Side-chain replacements in a nanobody designed against a TnsA domain protein

The target was a TnsA endonuclease N-terminal domain-containing protein from Burkholderiaceae: MHLRLLRGRPILKWPIVLPPHDPQGISSAGEFRCWKKACASKLGIAGAYFSRKAGGRTWCHSHLEEKLLRFFDMCPFVVEIRTQYPSLDFEKFERYLMSGKRLPRSSIMTIDFMLTLQIPGCPFRVYHAVSGKPAALLDEPDVESRHMREARDNSTWGCSHEIMTEFDVTPVEHINHRRLLSYMLHTINIEDYVLPAAELARALLATTAKGTLNRVLTMVGKRHGWEQRTAYKIFGIAHFLGYLRWNHFYEVHRDKPMMLLK

The starting binder was a nanobody of 121 residues: EVQLVESGGGLVQAGGSLRLSCAASGFTSLPPYMDWYRQAPGKQRVVVASIRIDGRAIYSNSVKGRFTISRDNAKNTVYLQMNSLKPEDTAVYYCAATTLLTERPDYEIYWGQGTQVTVSS

The predicted pose of the binder on its target:
Amino acid sequence: MHLRLLRGRPILKWPIVLPPHDPQGISSAGEFRCWKKACASKLGIAGAYFSRKAGGRTWCHSHLEEKLLRFFDMCPFVVEIRTQYPSLDFEKFERYLMSGKRLPRSSIMTIDFMLTLQIPGCPFRVYHAVSGKPAALLDEPDVESRHMREARDNSTWGCSHEIMTEFDVTPVEHINHRRLLSYMLHTINIEDYVLPAAELARALLATTAKGTLNRVLTMVGKRHGWEQRTAYKIFGIAHFLGYLRWNHFYEVHRDKPMMLLK
Amino acid sequence: EVQLVESGGGLVQAGGSLRLSCAASGFTSLPPYMDWYRQAPGKQRVVVASIRIDGRAIYSNSVKGRFTISRDNAKNTVYLQMNSLKPEDTAVYYCAATTLLTERPDYEIYWGQGTQVTVSS
């Protein structure tokens, strides 16, 4: 499965209702806590980030992981994000088991992302693991071997697996995700804006108005009694929920055209 | 609370058969592995067979071809069909289940109380 090739126009139903655990018995995002040692790489790259789909603060170990996290937050197919998901090497576990030995704790690995997806037309939610790798490293034997093992092990419980690289999120798309998320950053209750987001989306897709994003958004917002700041917040939430889709060949910028997909 | 309850042990003559069952309760999901171990008097507990959630089974050399492990994921139950039993198969048989932890890089193995199998000559 490739997340970016999924078809349809999902609308994210907020708040997300999750089962307490996944099929492997690992807690859902609200209770899930990434292992602290996996988050210890603080020198220059690793950091904590807020993600509503991760249930709050979560950790990324690289710039690529940050880009992917923000893409997943803005992806309406994604309903849950867990970072640094624990992974048991089944073949190695079996060897230790049959030798009468316990697999060392140091052999437990993590996968960068475990996603839960809601796919239109699918009656149940799907689990999808994602590993972020720089494209230049994909040919290395250890990287290839680890990917094949993780994909095989995840398939045993119906989980798909994908490698994503820096080519899966362009610099413009990353800027756009950051900007759209920033518009909604201080929103306490997304639920209060679900209906406003749907109405803003309908109005923006129906309008023939020309001009900058700021001019069009401010004008449409005034018709609904919204201050400019509120209109931007609702605009961010409309993208987050999937009521709007942006053409990511173009920058989201107040002084540039509105570039929505129909 | 997690519980594993074995049943089906007993006394049998050499060459006979027994079928062990282990019902798992208190798990919110299917364990990746469910196993049978055995412990003979004065010896260490050793694995006999292991079955993965997708049905892949592996066996110790001492029981290959005589024992068959299976699992019913709908009932969260694992079975051990023991055929061509020998006196050296006499042991307490334990069911086990493996789960991953999220709070630290580890896994837990949950154990049943065991069921006695005695194979007489």
């Amino acid at each position: 499965m490739h997340l970016r090739l999924l078809r349809g126009r999902p609308i994210l139903k907020w708040p997300i209702v999750l089962p307490p655990h996944d099929p492997q018995g690992i807690s859902s995002a609200g209770e899930f806590r990434c292992w602290k040692k996996a988050c210890a790489s603080k020198l220059g790259i690793a950091g904590a980030y807020f993600s509503r789909k991760a249930g709050g603060r979560t950790w990324c170990h690289s710039h690529l992981e940050e880009k992917l996290l923000r893409f997943f937050d803005m992806c309406p197919f994604v309903v849950e994000i867990r970072t640094q998901y624990p992974s048991l090497d089944f073949e190695k576990f079996e060897r230790y088991l049959m030798s009468g030995k316990r697999l060392p704790r140091s052999s437990i690995m993590t996968i960068d992302f475990m996603l839960t997806l809601q796919i239109p037309g699918c009656p149940f939610r799907v689990y999808h693991a994602v590993s972020g790798k720089p494209a230049a490293l994909l040919d290395e034997p250890d990287v290839e071997s680890r990917h094949m093992r993780e994909a095989r092990d995840n398939s045993t419980w119906g989980c798909s697996h994908e490698i994503m690289t820096e080519f899966d999120v362009t610099p413009v798309e990353h800027i756009n995700h950051r900007r759209l998320l920033s518009y909604m950053l201080h929103t306490i209750n997304i639920e209060d804006y679900v209906l406003p987001a749907a109405e803003l989306a309908r109005a923006l897709l129906a309008t023939t108005a020309k001009g900058t994003l700021n001019r069009v958004l401010t004008m449409v917002g005034k018709r609904h009694g919204w201050e400019q700041r509120t209109a931007y917040k609702i605009f961010g939430i409309a993208h987050f929920l999937g009521y709007l889709r942006w053409n990511h060949f173009y920058e989201v910028h107040r002084d540039k055209p509105m570039m929505l997909l129909k | 609370e997690v519980q594993l309850v074995e049943s089906g042990g007993g006394l049998v003559q050499a060459g006979g058969s027994l079928r062990l069952s282990c019902a798992a309760s208190g798990f919110t999901s299917l364990p990746p592995y469910m196993d049978w171990y055995r412990q003979a008097p004065g010896k260490q507990r050793v694995v006999v067979a292991s079955i993965r959630i997708d049905g892949r089974a592996i066996y110790s050399n001492s029981v290959k071809g005589r024992f068959t492990i299976s699992r019913d994921n709908a009932k969260n139950t694992v079975y051990l069909q023991m055929n061509s039993l020998k006196p050296e198969d006499t042991a307490v048989y334990y069911c086990a289940a493996t789960t991953l932890l999220t709070e630290r890089p580890d896994y837990e193995i949950y154990w049943g109380q065991g069921t006695q199998v005695t194979v007489s000559s």

Residues are numbered sequentially along each chain, not by an antibody convention. The site on the target included a helical face, where Phe90, Phe93, Leu97 and Met98 surrounded the acidic Glu94, with Leu88 nearby. It also took in loop residues from His21 to Trp36 and a stretch bearing Arg102, Arg105 and Ile108. The nanobody met this surface with its three binding loops, CDR1, CDR2 and CDR3, and part of its framework. All structures and outcomes here were predicted by computation, and none was tested by experiment. Each trial was made on the best design so far, called the working design.

Trial 1 made Tyr107→Lys in CDR3, and this variant was predicted to lose much of its affinity. The tyrosine had rested against target Phe93, Arg102, Leu103 and Ile108 and hydrogen-bonded to the Leu103 backbone. With lysine, no reliable bound arrangement emerged. A flexible positive chain was probably a poor substitute for a ring among hydrophobic groups and arginines.

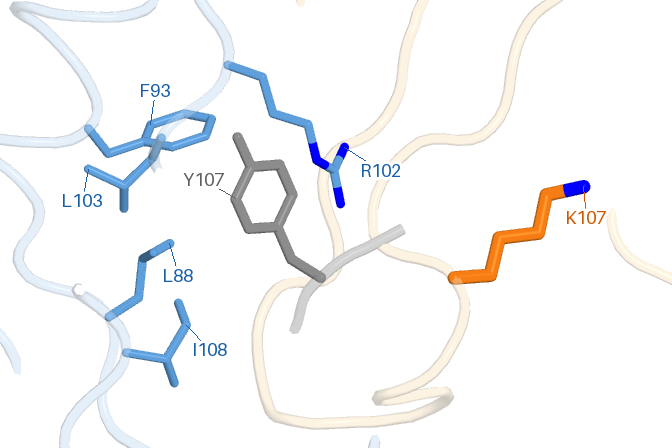
Binder Tyr107→Lys is overlaid on the earlier pose, with the old side chain gray, the new one orange, and target Leu88, Phe93, Arg102, Leu103 and Ile108 blue. Dashes in these pictures mark polar contacts in a single prediction; a bond that most other predictions lack is treated as absent in the text.

In trial 2, the Ile58→His variant was expected to bind the target far worse. This CDR2 isoleucine had lain against target Glu94 and Met98. The variant could not be placed with confidence, but a wider, more polar ring may have fitted badly against the helix.

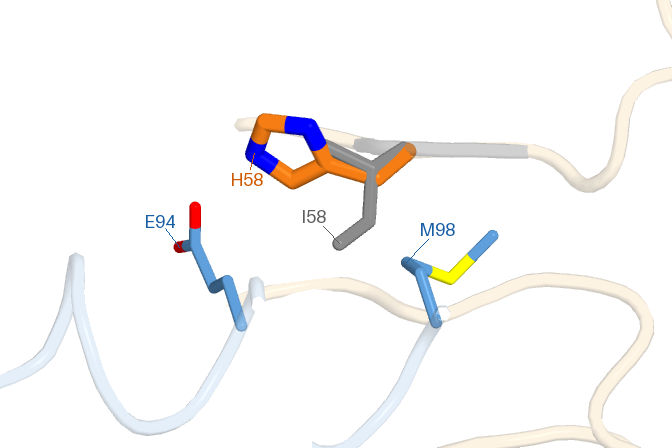
Binder Ile58→His is overlaid on the earlier pose beside target Glu94 and Met98.

Trial 3 combined Ser50→Arg in CDR2 with Pro105→Ile and Asp106→Trp in CDR3, a set that seemed, as modelled, strongly unfavorable to binding. The serine had grazed target Leu97, the proline had sat against target Trp35 and Ile108, and the aspartate had paired with target Arg102 and Arg105. Each replacement added bulk, but the resulting pose was uncertain and none could be blamed individually.

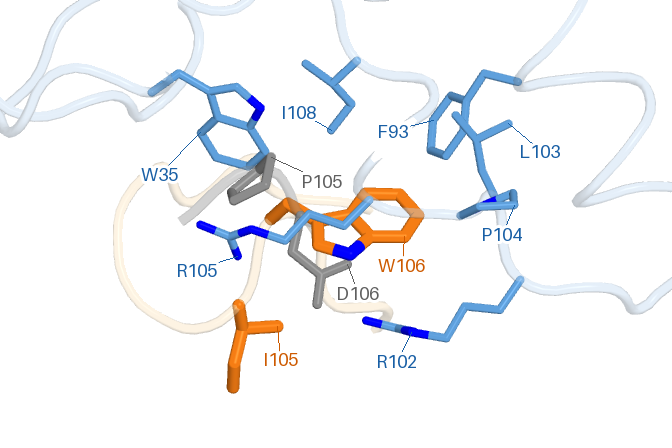
Binder Pro105→Ile and Asp106→Trp are shown with target Trp35, Arg102, Arg105 and Ile108.

Trial 4 made Asp106→Ser alone, a predicted gain for binding. Salt bridges to target Arg102 and Arg105 gave way to a hydrogen bond with Arg105, and binder Tyr107 also lost its hold on Arg102. In exchange, binder Leu100 reached target Ile108, while binder Thr102 met target Pro86 and hydrogen-bonded to the target's Arg33 backbone. The small, neutral serine may have let CDR3 settle in a way that outweighed the lost charge pairs. This variant became the working design.

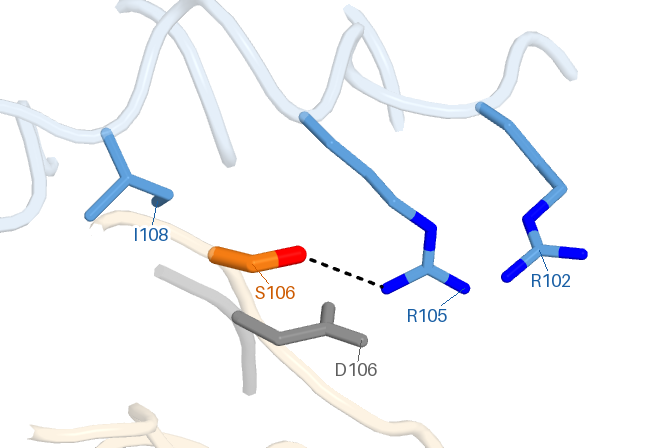
Binder Asp106→Ser is shown with target Arg102, Arg105 and Ile108.

In terms of computed binding, Arg52→Gln in trial 5 was a large step backward. In CDR2, glutamine still lay against target Phe90, but it lost target Thr156 and made only a hydrogen bond to target Glu94 where arginine had made a salt bridge. The recent gains of binder Leu100 and Thr102 vanished too, though other contacts appeared. Arginine's reach and charge may both have mattered.

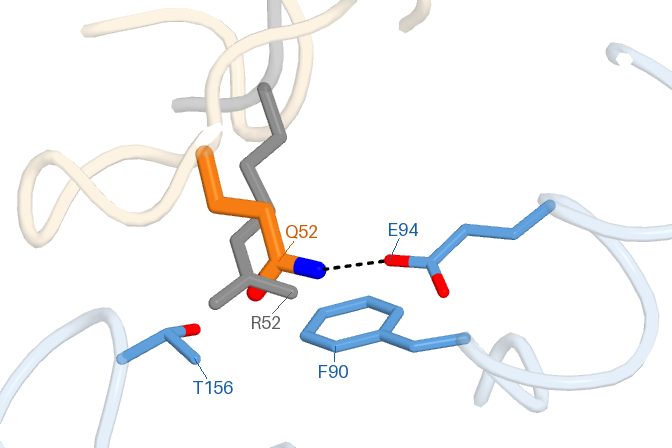
Binder Arg52→Gln is shown with target Phe90, Glu94 and Thr156.

The Ser106→Ile variant of trial 6 suffered a large loss of predicted affinity. Isoleucine has no hydroxyl to bond with target Arg105, and it only brushed that residue and target Trp35. Binder Leu100 and Thr102 rearranged their contacts, and binder Arg52 lost its salt bridge. Position 106 appeared to suit a small polar group, so serine stayed.

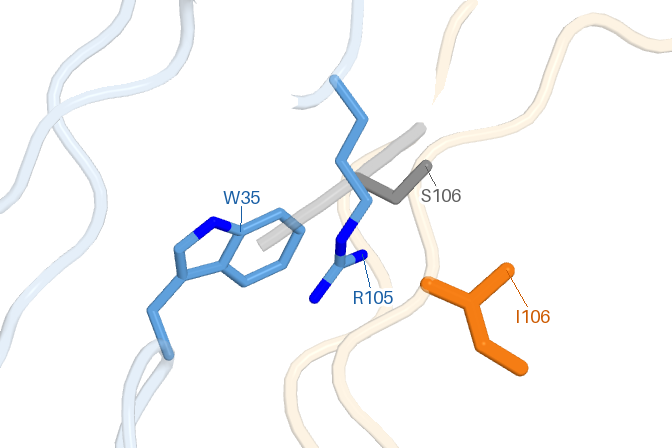
Binder Ser106→Ile is shown near target Trp35 and Arg105, with the old binder overlaid on the new pose.

In trial 7, the Arg104→Glu variant was predicted to bind about as well as the working design. Either side chain at this CDR3 position merely skimmed target Trp35, which may explain why reversing the charge mattered so little. Binder Glu108 gained a salt bridge to target Arg105, while binder Leu100 and Thr102 lost some packing. The replacement was not kept.

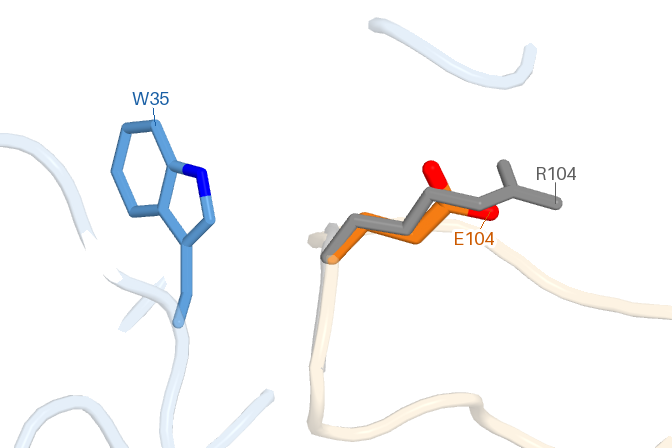
Binder Arg104→Glu is shown beside target Trp35.

Trial 8 placed Ile58→Thr in the working design, where it seemed unfavorable to modelled binding. Threonine kept the contact with target Met98 but no longer packed against target Glu94. It branches as isoleucine does, but is shorter and carries a hydroxyl, so the result suggested a preference for a fully nonpolar side chain here.

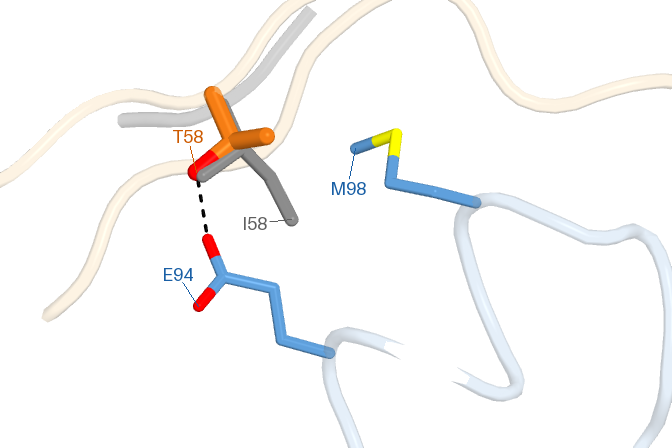
Binder Ile58→Thr is shown with target Glu94 and Met98.

Trial 9, Tyr59→Gly, was computed to be binding-neutral. This CDR2 position had only glancing contact with target Met98 before and after, and no other contacts changed. The ring evidently contributed little to the interface, despite sitting next to a sensitive position. The working design kept its tyrosine.

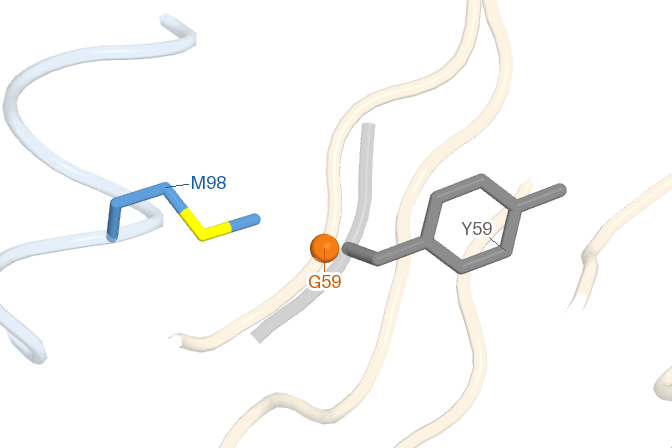
Binder Tyr59→Gly is shown beside target Met98.

For predicted binding, Leu100→Phe in trial 10 was a major step backward. This CDR3 leucine had nestled among target Pro86, Leu88 and Ile108, and the variant yielded no trustworthy pose. Both side chains are hydrophobic, so the likely difficulty was the size and shape of the rigid ring.

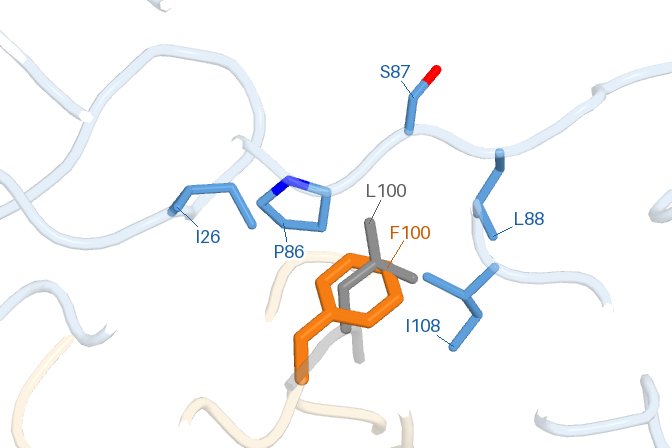
Binder Leu100→Phe is shown with target Ile26, Pro86, Leu88 and Ile108.

Trial 11 made Thr102→Val, and the variant's computed affinity fell steeply. In CDR3, threonine had packed against target Ile26, Phe32 and Pro86 and hydrogen-bonded to the backbone of target Arg33 and Trp35. Valine made only faint contact with target Phe32, Arg33 and Cys34. Because valine has nearly the same shape, with a methyl in place of the hydroxyl, the hydroxyl's bond to Arg33 probably helped anchor the loop.

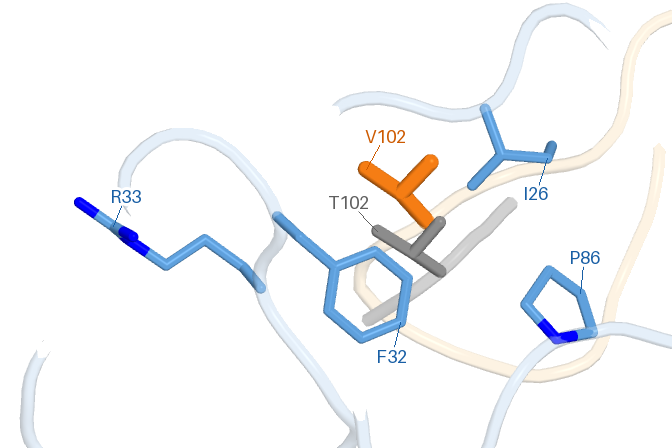
Binder Thr102→Val is shown with target Ile26, Phe32, Arg33 and Pro86.

Trial 12 combined Ser29→Asn and Tyr33→Met in CDR1 with Ile58→Val in CDR2, and the variant was predicted to bind the target better. Asparagine traded serine's hydrogen bonds with target Gly25 for bonds to the backbone and side chain of target Ser27. Methionine kept tyrosine's packing against target Leu88, Phe90 and Phe93 but gave up its hydrogen bonds to target Glu94 and the Phe90 backbone. Valine preserved the contacts with target Glu94 and Met98, which the similarly sized threonine had not fully done. Elsewhere, binder Arg56 lost its salt bridge to Glu94. No replacement could be credited alone, and all three entered the working design.

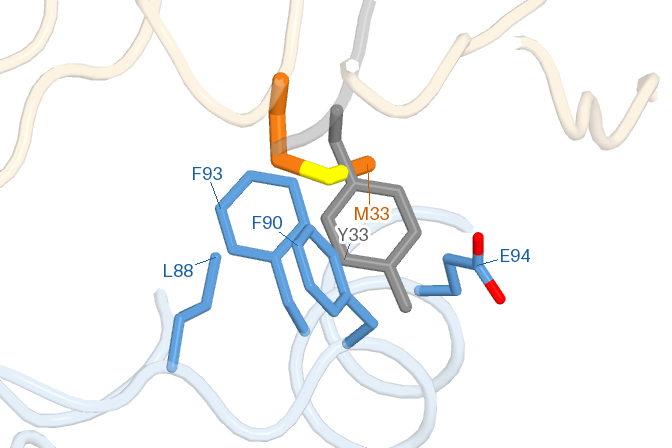
Binder Tyr33→Met is shown with target Leu88, Phe90, Phe93 and Glu94.

Trial 13 introduced Arg52→Tyr, Glu103→Leu and Arg104→Tyr, which together appeared highly unfavorable to predicted binding. Binder Arg52 had engaged target Phe90 and Glu94, binder Glu103 had leaned on target Arg33, and binder Arg104 had been peripheral. No dependable complex was obtained. Losing Arg52 was a plausible cause, given trial 5, but this combination could not establish it.

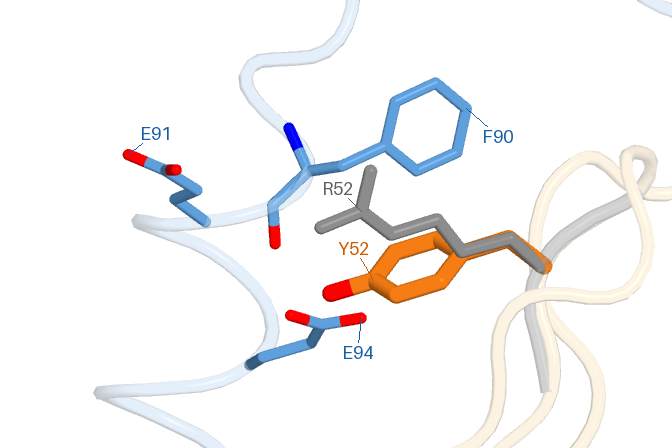
Binder Arg52→Tyr is overlaid on the earlier pose near target Phe90, Glu91 and Glu94.

Trial 14, Asn29→Gln, was a loss for modelled binding. Glutamine lay against target Gly25, giving up asparagine's packing with target Ile26 and hydrogen bonds to target Ser27. Binder Thr28 and Leu30 also lost their hydrogen bonds to target His21 and Gly25. One extra methylene apparently put the amide out of register and disturbed the neighboring part of CDR1.

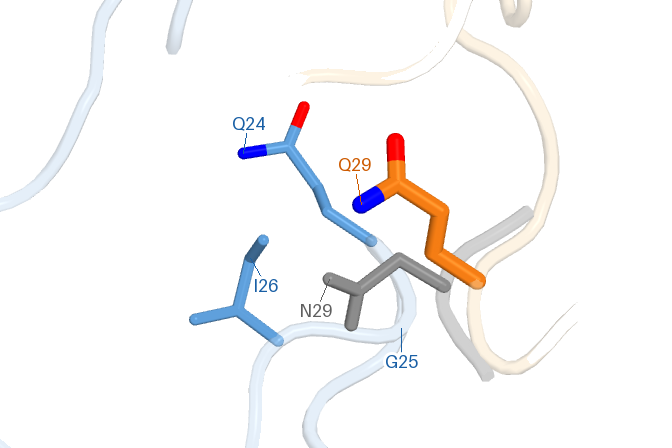
Binder Asn29→Gln is shown near target Gln24, Gly25 and Ile26, with the old binder overlaid on the new pose.

In terms of expected binding, Glu103→Gly in trial 15 was neither a gain nor a loss. The CDR3 glutamate's packing against target Arg33 gave way to a hydrogen bond between the two residues' backbones, which may have compensated for the missing side chain. The replacement was not carried forward.

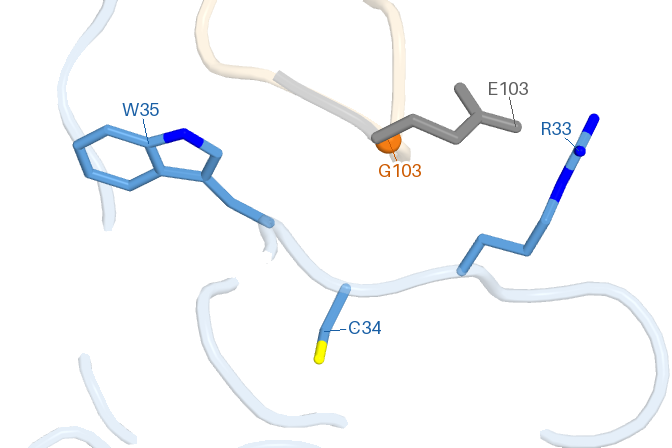
Binder Glu103→Gly is shown with target Arg33, Cys34 and Trp35.

The Pro32→Ile variant of trial 16 gained predicted affinity and became the working design. At this CDR1 position, both residues touched target Leu88 and Phe90. Elsewhere, binder Arg52 exchanged its salt bridge with target Glu94 for a hydrogen bond to target Thr156, binder Glu103 gained a backbone bond to target Arg33, and binder Leu100 left target Ile108. Isoleucine may have covered the hydrophobic patch better or freed the loop's backbone, but the contacts did not settle the cause.

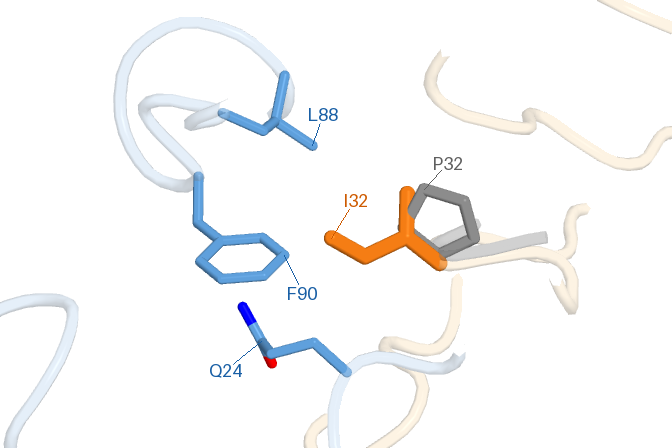
Binder Pro32→Ile is shown with target Gln24, Leu88 and Phe90.

In trial 17, the Asp54→Ser variant was computed to bind about as well as the working design and was not adopted. The CDR2 aspartate had scarcely reached target Thr156, and serine made no consistent contact. Binder Arg52 switched back from target Thr156 to target Glu94, suggesting that either partner could serve.

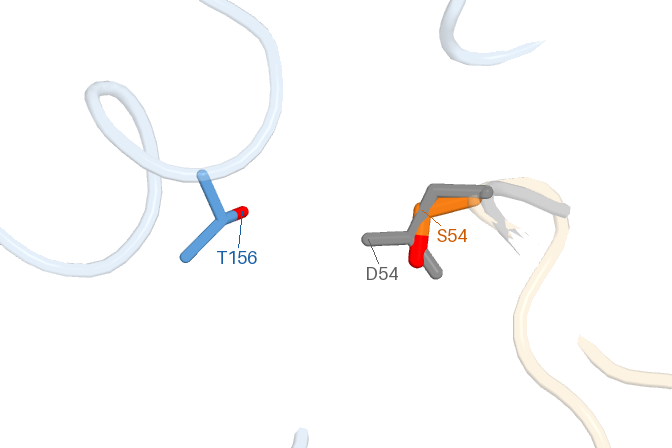
Binder Asp54→Ser is shown beside target Thr156.

The best design overall came from trial 16 and carried Ser29→Asn, Pro32→Ile, Tyr33→Met, Ile58→Val and Asp106→Ser. It was predicted to bind far better than the starting nanobody, with a confidently modelled interface.

Its sequence was: EVQLVESGGGLVQAGGSLRLSCAASGFTNLPIMMDWYRQAPGKQRVVVASIRIDGRAVYSNSVKGRFTISRDNAKNTVYLQMNSLKPEDTAVYYCAATTLLTERPSYEIYWGQGTQVTVSS

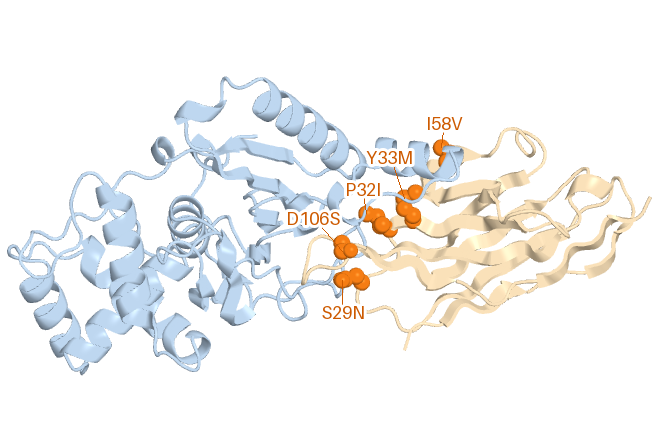
The whole final complex is shown with the target pale blue, the binder pale orange, and side chains that differ from the start as orange spheres.

Against this target, the predictions favored nonpolar cover for the helical face and its edge. Binder Ile32 and Met33 covered the patch of target Leu88, Phe90 and Phe93, while framework Tyr37 and Val47 met target Leu97. Binder position 58 suited isoleucine or valine against target Glu94 and Met98, and position 52 did best with arginine beside target Phe90. In CDR3, the preferred residues were leucine at 100, against target Pro86 and Leu88, and tyrosine at 107, against target Leu103 and Ile108.

Elsewhere the predictions favored short polar side chains on the binder: asparagine at 29 for target Ser27, threonine at 102 for the target's Arg33 backbone, and serine at 106 near target Arg105. Binder positions 54, 59, 103 and 104 tolerated the single replacements tried. The changes they argued against were a longer amide at 29, glutamine at 52, polar groups at 58, an aromatic ring at 100, loss of the hydroxyl at 102, hydrophobic bulk at 106 and lysine in place of the ring at 107.